Biochemist: The target is a putative bacterial endonuclease: MFTVYVLHCPSYNKIYIGFTSDLESRLKSHNIFASKGWTIKFRPWVLIYTEEYTSKAEAMKREKNFKGAKGRAEIWNMIKLRKDN

The starting binder is an antibody Fv: VH: DVQLQESGPSLVKPSQTLSLTCSVTGDSIQGIMWSWIRKFPGNRLEYMGYVSPGGSARYNPSLKSRISITRDTSKNQYYLDLNSVTTEDTATYYCANYDLDYWGQGTLVTVSA VL: DIVLTQSPATLSVTPGNSVSLSCRASQSVDIYLHWYQQKSHESPRLLIKYDSQSVSGIPSRFSGSGSGTDFTLSINSVETEDFGMYFCQQSARLIKTFGGGTKLEIK

Where do they meet?

Structural biologist: All the structures and binding outcomes here come from computation, not measurement. H: and L: mark the binder's heavy and light chains, each numbered sequentially, and target residues have no prefix. The heavy chain covers the strand from L47 to E52 and reaches the helical residues L81 and R82. The light chain lies against P44 and the helical stretch from L23 to I32. Each trial starts from the best design so far, the parent.

Biochemist: What does L:R93S do in CDR-L3?

Structural biologist: Predicted affinity increases, and this becomes the parent. The arginine rests against E24 and K28, bringing its positive charge near the lysine's. Serine only grazes both, so relief of that repulsion probably outweighs the lost packing.

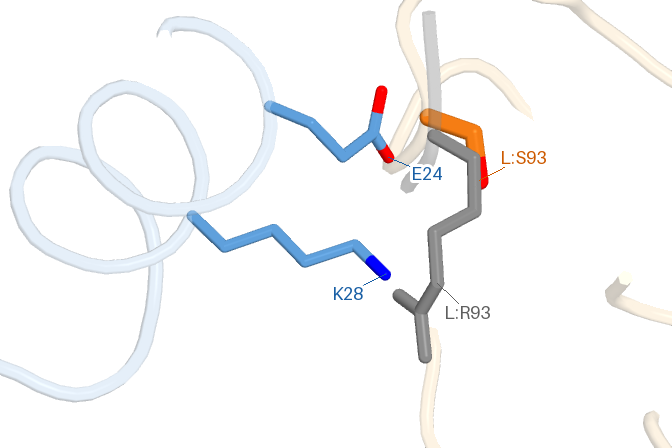
L:R93S beside E24 and K28, with the old side chain gray, the new one orange and target residues blue. Each close-up shows one of several predicted models, with close polar atoms joined by dashes; the text goes by what most predictions agree on, which may be fewer bonds.

Biochemist: And an aromatic ring there, L:S93Y?

Structural biologist: It decreases predicted affinity. Tyrosine leans on K28 and I32, while L:D30 and L:Y32 lose their packing against I32, and L:Y32 loses its hydrogen bond to the N31 backbone. New contacts form with P44 and N85, but apparently do not make up for disturbing CDR-L1. Serine stays.

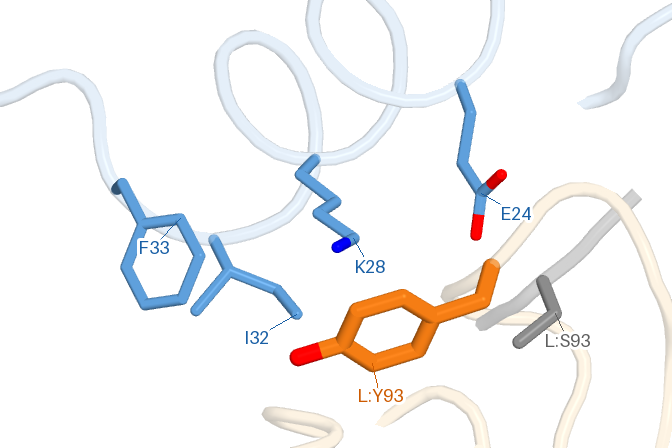
L:S93Y with E24, K28, I32 and F33.

Biochemist: How about H:G54F/L:S93K?

Structural biologist: Predicted affinity decreases sharply. Phenylalanine in CDR-H2 meets Y49, which glycine hardly reaches, and lysine puts a positive charge back beside K28. Renewed repulsion is plausible, but the bulky ring could also contribute.

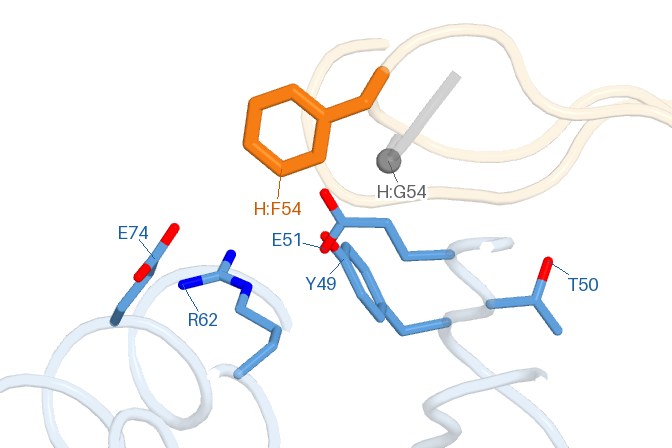
H:G54F with Y49, T50 and E51.

Biochemist: What happens with H:S52P, also in CDR-H2?

Structural biologist: There is a decrease in predicted affinity. The serine hydrogen-bonds to both the backbone and side chain of T50. Proline still touches T50 but has no hydrogen-bond donor, and H:S56 loses its bonds to T50 too. Packing alone seems a poor substitute on this strand.

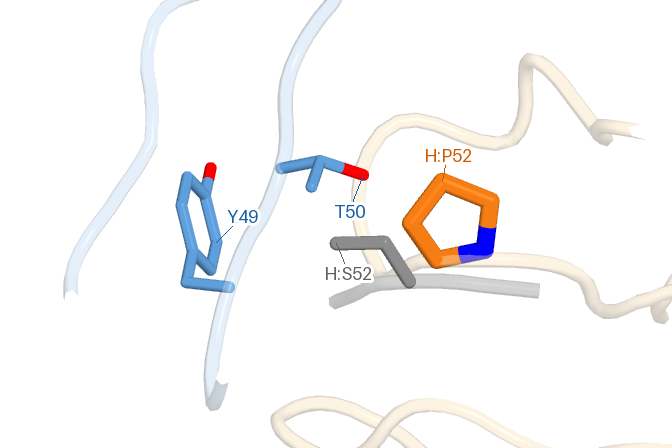
H:S52P beside Y49 and T50.

Biochemist: What about two amides, H:S52Q/H:D101N?

Structural biologist: The pair greatly decreases predicted affinity. Glutamine bonds to T50 and E52 but misses the T50 backbone. H:S56 again releases T50, and H:Y98 comes off L47. In CDR-H3, asparagine removes a negative charge near D84 and touches N85. That looks harmless, so I suspect the longer side chain at H:52, though the mutations are not separated.

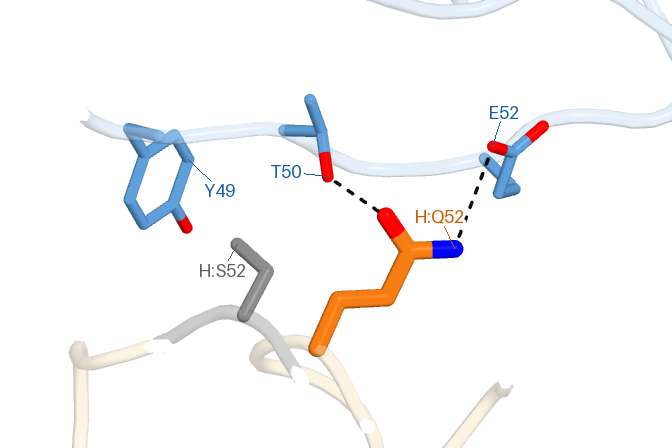
H:S52Q with Y49, T50 and E52.

Biochemist: Does H:I32V in CDR-H1 make a difference?

Structural biologist: Predicted affinity is essentially unchanged. Isoleucine brushes L81, whereas the shorter valine sits against R82. Either side chain appears acceptable beside this helix, and the parent keeps isoleucine.

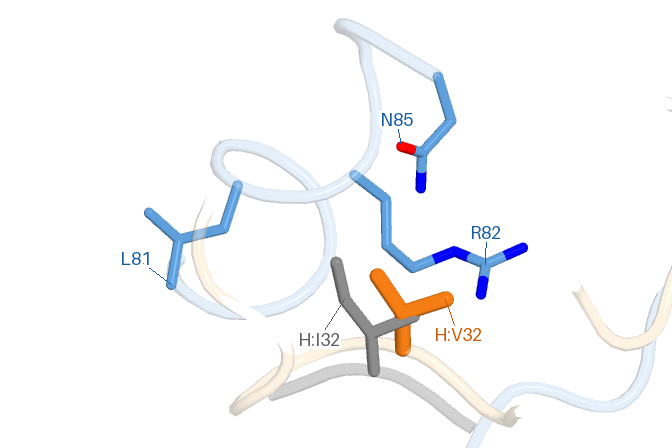
H:I32V near L81, R82 and N85.

Biochemist: And L:V29F/L:Y32L in CDR-L1?

Structural biologist: Again, predicted affinity holds about level. Leucine keeps contact with N31 and I32 but gives up the tyrosine's hydrogen bonds to N31 and its packing against P44. Phenylalanine settles against I32 as L:D30 leaves it. Gains and losses may cancel, and neither mutation is kept.

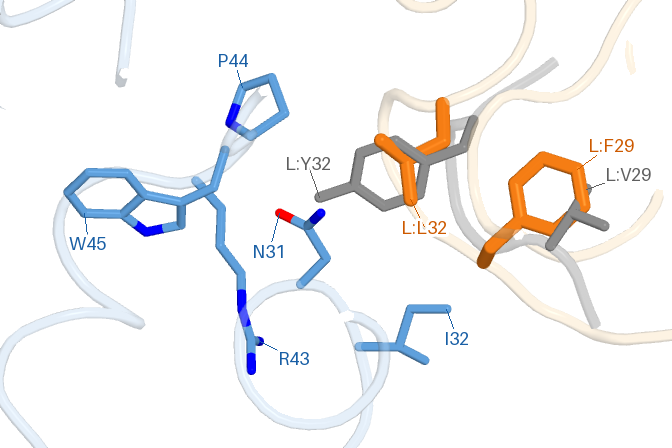
L:V29F/L:Y32L with N31, I32 and P44.

Biochemist: What comes of H:G31A/H:R58H?

Structural biologist: No appreciable change in predicted affinity, so the parent stands. Alanine's methyl group reaches M78 from CDR-H1. In CDR-H2, the arginine has a salt bridge to E52, a hydrogen bond to T3 and contact with L23, while histidine makes no lasting contact. Either alanine compensates, or those interactions are worth less than they appear.

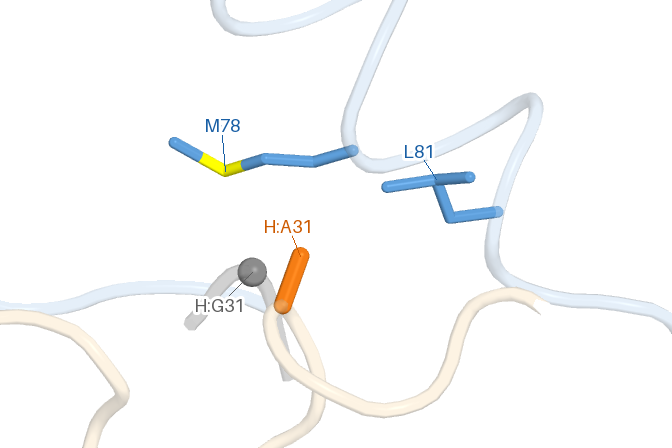
H:G31A beside M78 and L81.

Biochemist: What does H:R58F do alone?

Structural biologist: It leaves predicted affinity about the same and is not adopted. Phenylalanine also drops the arginine's contacts, although H:Y50 now rests on T50. The salt bridge may offer little net benefit, as often happens when charged groups must shed water to pair.

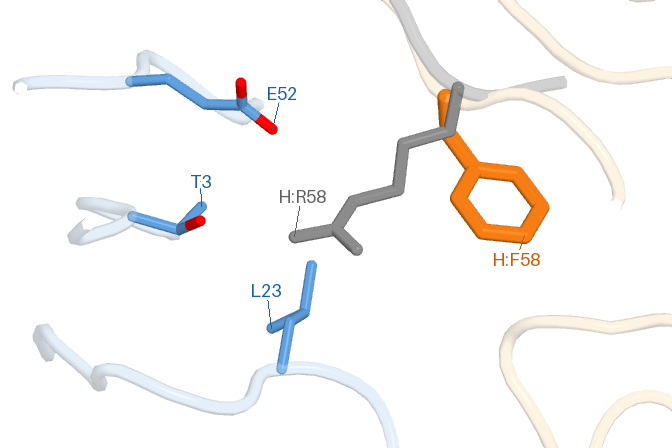
H:R58F with T3, L23 and E52.

Biochemist: How does H:M33D/H:S52N fare?

Structural biologist: Predicted affinity decreases steeply. The variant cannot be placed reliably on the target, so its contacts are unknown. In the parent, the CDR-H1 methionine covers L47 and I48, a hydrophobic patch where aspartate would be costly to bury. Asparagine may also fit poorly where serine bonds to T50.

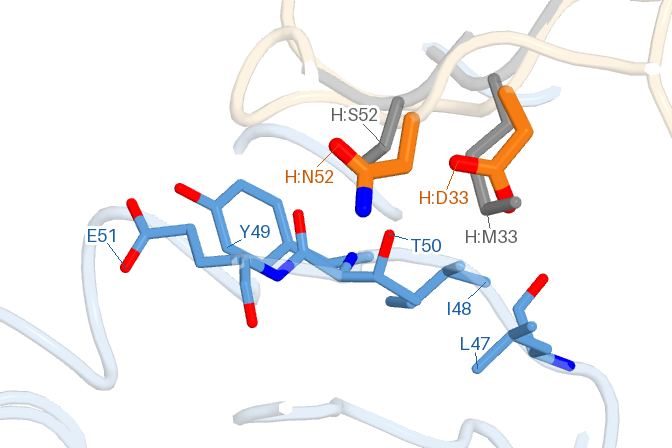
H:M33D/H:S52N laid onto the parent's pose, beside the strand from L47 to E51.

Biochemist: And H:R58K/L:S93R?

Structural biologist: This trial decreases predicted affinity. Lysine loses the contacts with T3, L23 and E52 and only skims E24. The restored light-chain arginine lies against E24 and K28, again close to a like charge. Earlier trials make that arginine the likelier cause, without clearing the lysine.

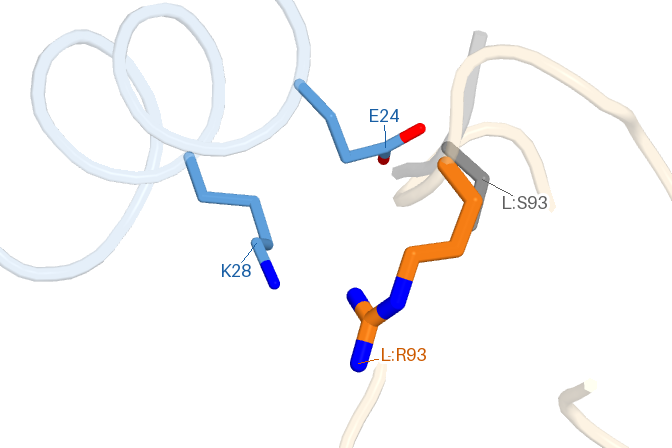
L:S93R beside E24 and K28.

Biochemist: What about H:S52L/L:A92Y?

Structural biologist: A large decrease in predicted affinity follows, with no dependable binding geometry. Leucine's side chain cannot reproduce serine's hydrogen bonds to T50. Tyrosine adds bulk in CDR-L3 where alanine just reaches E24, K28 and I32. Either could spoil the fit.

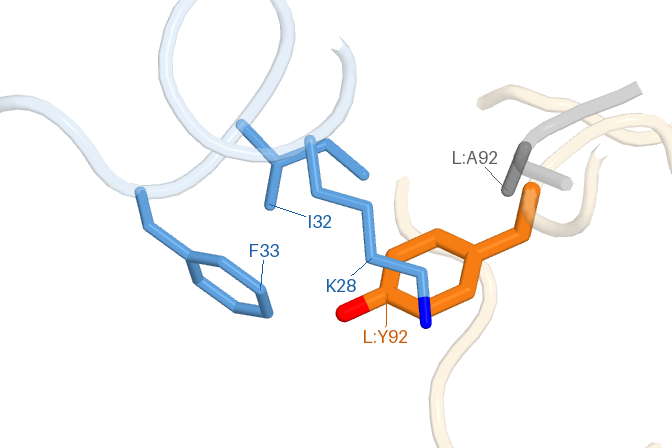
L:A92Y with K28, I32 and F33.

Biochemist: Where does H:S52Y/H:D101H lead?

Structural biologist: Predicted affinity decreases greatly. Tyrosine spreads along L47, I48, Y49 and T50 but makes neither of serine's hydrogen bonds. Histidine removes the like charge near D84 without finding a stable partner. Broader coverage of the strand does not seem to replace those bonds, although histidine's share is unknown.

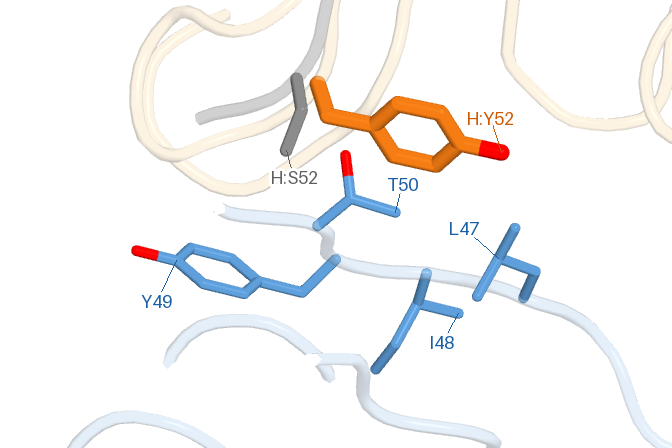
H:S52Y along L47, I48, Y49 and T50.

Biochemist: And the same tyrosine in H:S52Y/H:G54V?

Structural biologist: The decrease in predicted affinity is again large, and the binder's placement is too uncertain to assign contacts. Both mutations enlarge small residues facing the strand around T50. Crowding is plausible, and valine may also restrict a loop shape that glycine allows.

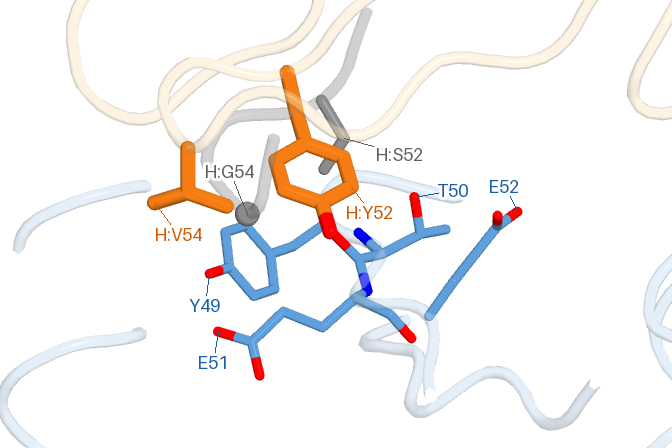
H:S52Y/H:G54V with Y49, T50, E51 and E52.

Biochemist: What is the outcome for H:S52R/H:Y98L?

Structural biologist: Predicted affinity decreases sharply, and no trustworthy pose emerges. A long, charged side chain replaces the serine at T50, while leucine replaces the CDR-H3 ring that lies on L47. The other H:52 variants point toward the arginine, but that is an inference. The parent still carries only L:R93S.

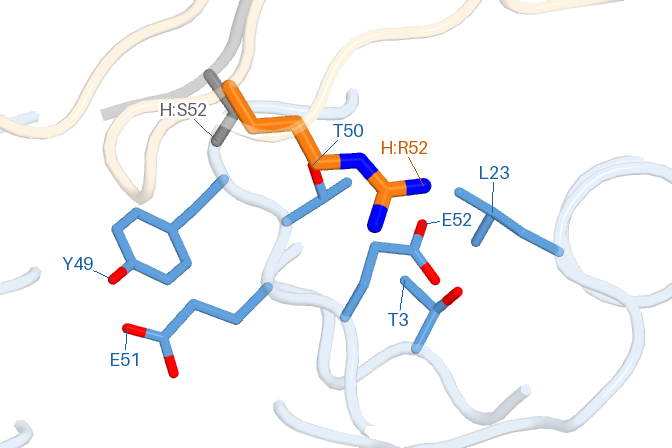
H:S52R laid onto the parent's pose, near T3, L23, T50 and E52.

Biochemist: What about H:Y98S/L:L94V?

Structural biologist: Predicted affinity increases, and both mutations enter the parent. Serine gives up L47 and only brushes R82. In CDR-L3, valine keeps leucine's contacts with L23 and E24, including the bond from its own backbone to E24, and also reaches L27 and L47. The L:I95 backbone now bonds to E24 too, and H:Y50 bonds to T50 as H:S56 lets go of it. The compact valine may let the loop seat more closely, but neither mutation is tested alone.

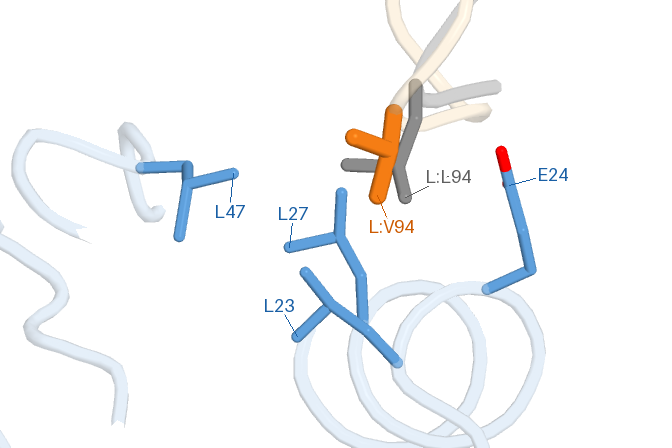
L:L94V among L23, E24, L27 and L47.

Biochemist: From that parent, what does H:G54S/H:S98Y do?

Structural biologist: It increases predicted affinity and becomes the new parent. Where glycine has no steady contact, serine fits against Y49 and E51 and hydrogen-bonds to the T50 backbone. The returning tyrosine recovers its contact with L47. Both the added bond and the hydrophobic packing could contribute.

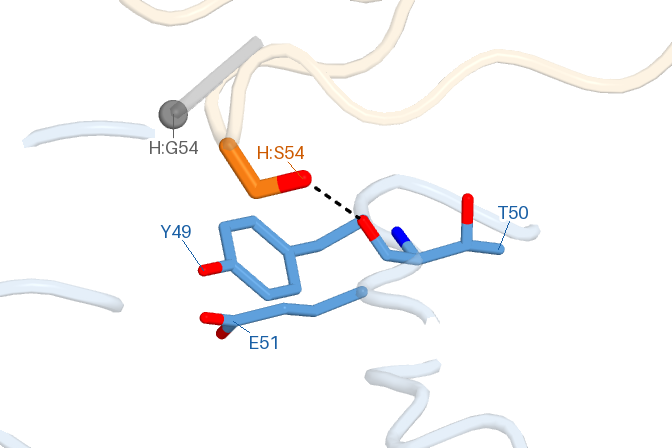
H:G54S beside Y49, T50 and E51.

Biochemist: And H:S56A/L:V94L?

Structural biologist: Predicted affinity decreases, so the parent is retained. H:S56 lies against E51 and E52 and bonds to the E52 backbone, whereas alanine lacks the hydroxyl and makes only glancing contact. Leucine keeps L23, E24 and L27 but loses L47. The bonds from H:Y50 to T50 and from L:I95 to E24 also disappear. They come and go with valine, which suggests it supports them, though the lost serine may matter too.

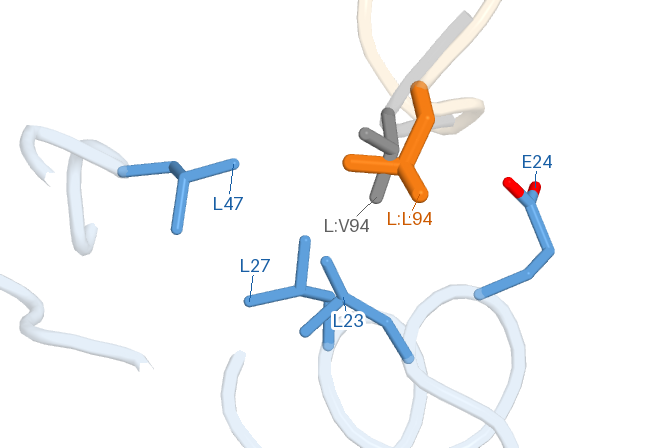
L:V94L with L23, E24, L27 and L47.

Biochemist: Which design is best overall?

Structural biologist: The one carrying H:G54S/L:R93S/L:L94V, with a confidently modelled interface and a large increase in predicted affinity over the start: VH: DVQLQESGPSLVKPSQTLSLTCSVTGDSIQGIMWSWIRKFPGNRLEYMGYVSPSGSARYNPSLKSRISITRDTSKNQYYLDLNSVTTEDTATYYCANYDLDYWGQGTLVTVSA VL: DIVLTQSPATLSVTPGNSVSLSCRASQSVDIYLHWYQQKSHESPRLLIKYDSQSVSGIPSRFSGSGSGTDFTLSINSVETEDFGMYFCQQSASVIKTFGGGTKLEIK

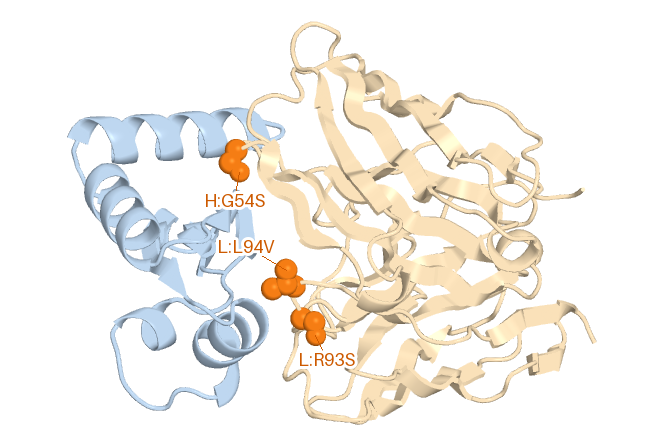
The whole final complex, with the target pale blue, the binder pale orange and the H:G54S/L:R93S/L:L94V side chains as orange spheres.

Biochemist: So what does this target want from a binder?

Structural biologist: The predictions favor small hydroxyl side chains along the strand, with H:S52 and H:S54 bonding to the T50 backbone and H:S56 to that of E52. H:S52 looks least replaceable: every trial that changes it decreases predicted affinity, although only proline is tested alone. Around L47, the favored design supplies hydrophobic surface from H:M33, H:Y98 and L:V94. At the neighboring helix, it offers CDR-L3 backbone bonds to E24 and a small, neutral residue at L:93 beside K28.

H:32 and H:58 tolerate the single substitutions tried. The salt bridge from H:D99 to R82 persists, but its value is untested. The predictions argue against positive charge or bulk at L:93 and against proline or larger side chains at H:52. On the weaker evidence of paired mutations, they also discourage charge at H:33 and hydrophobic bulk at H:54.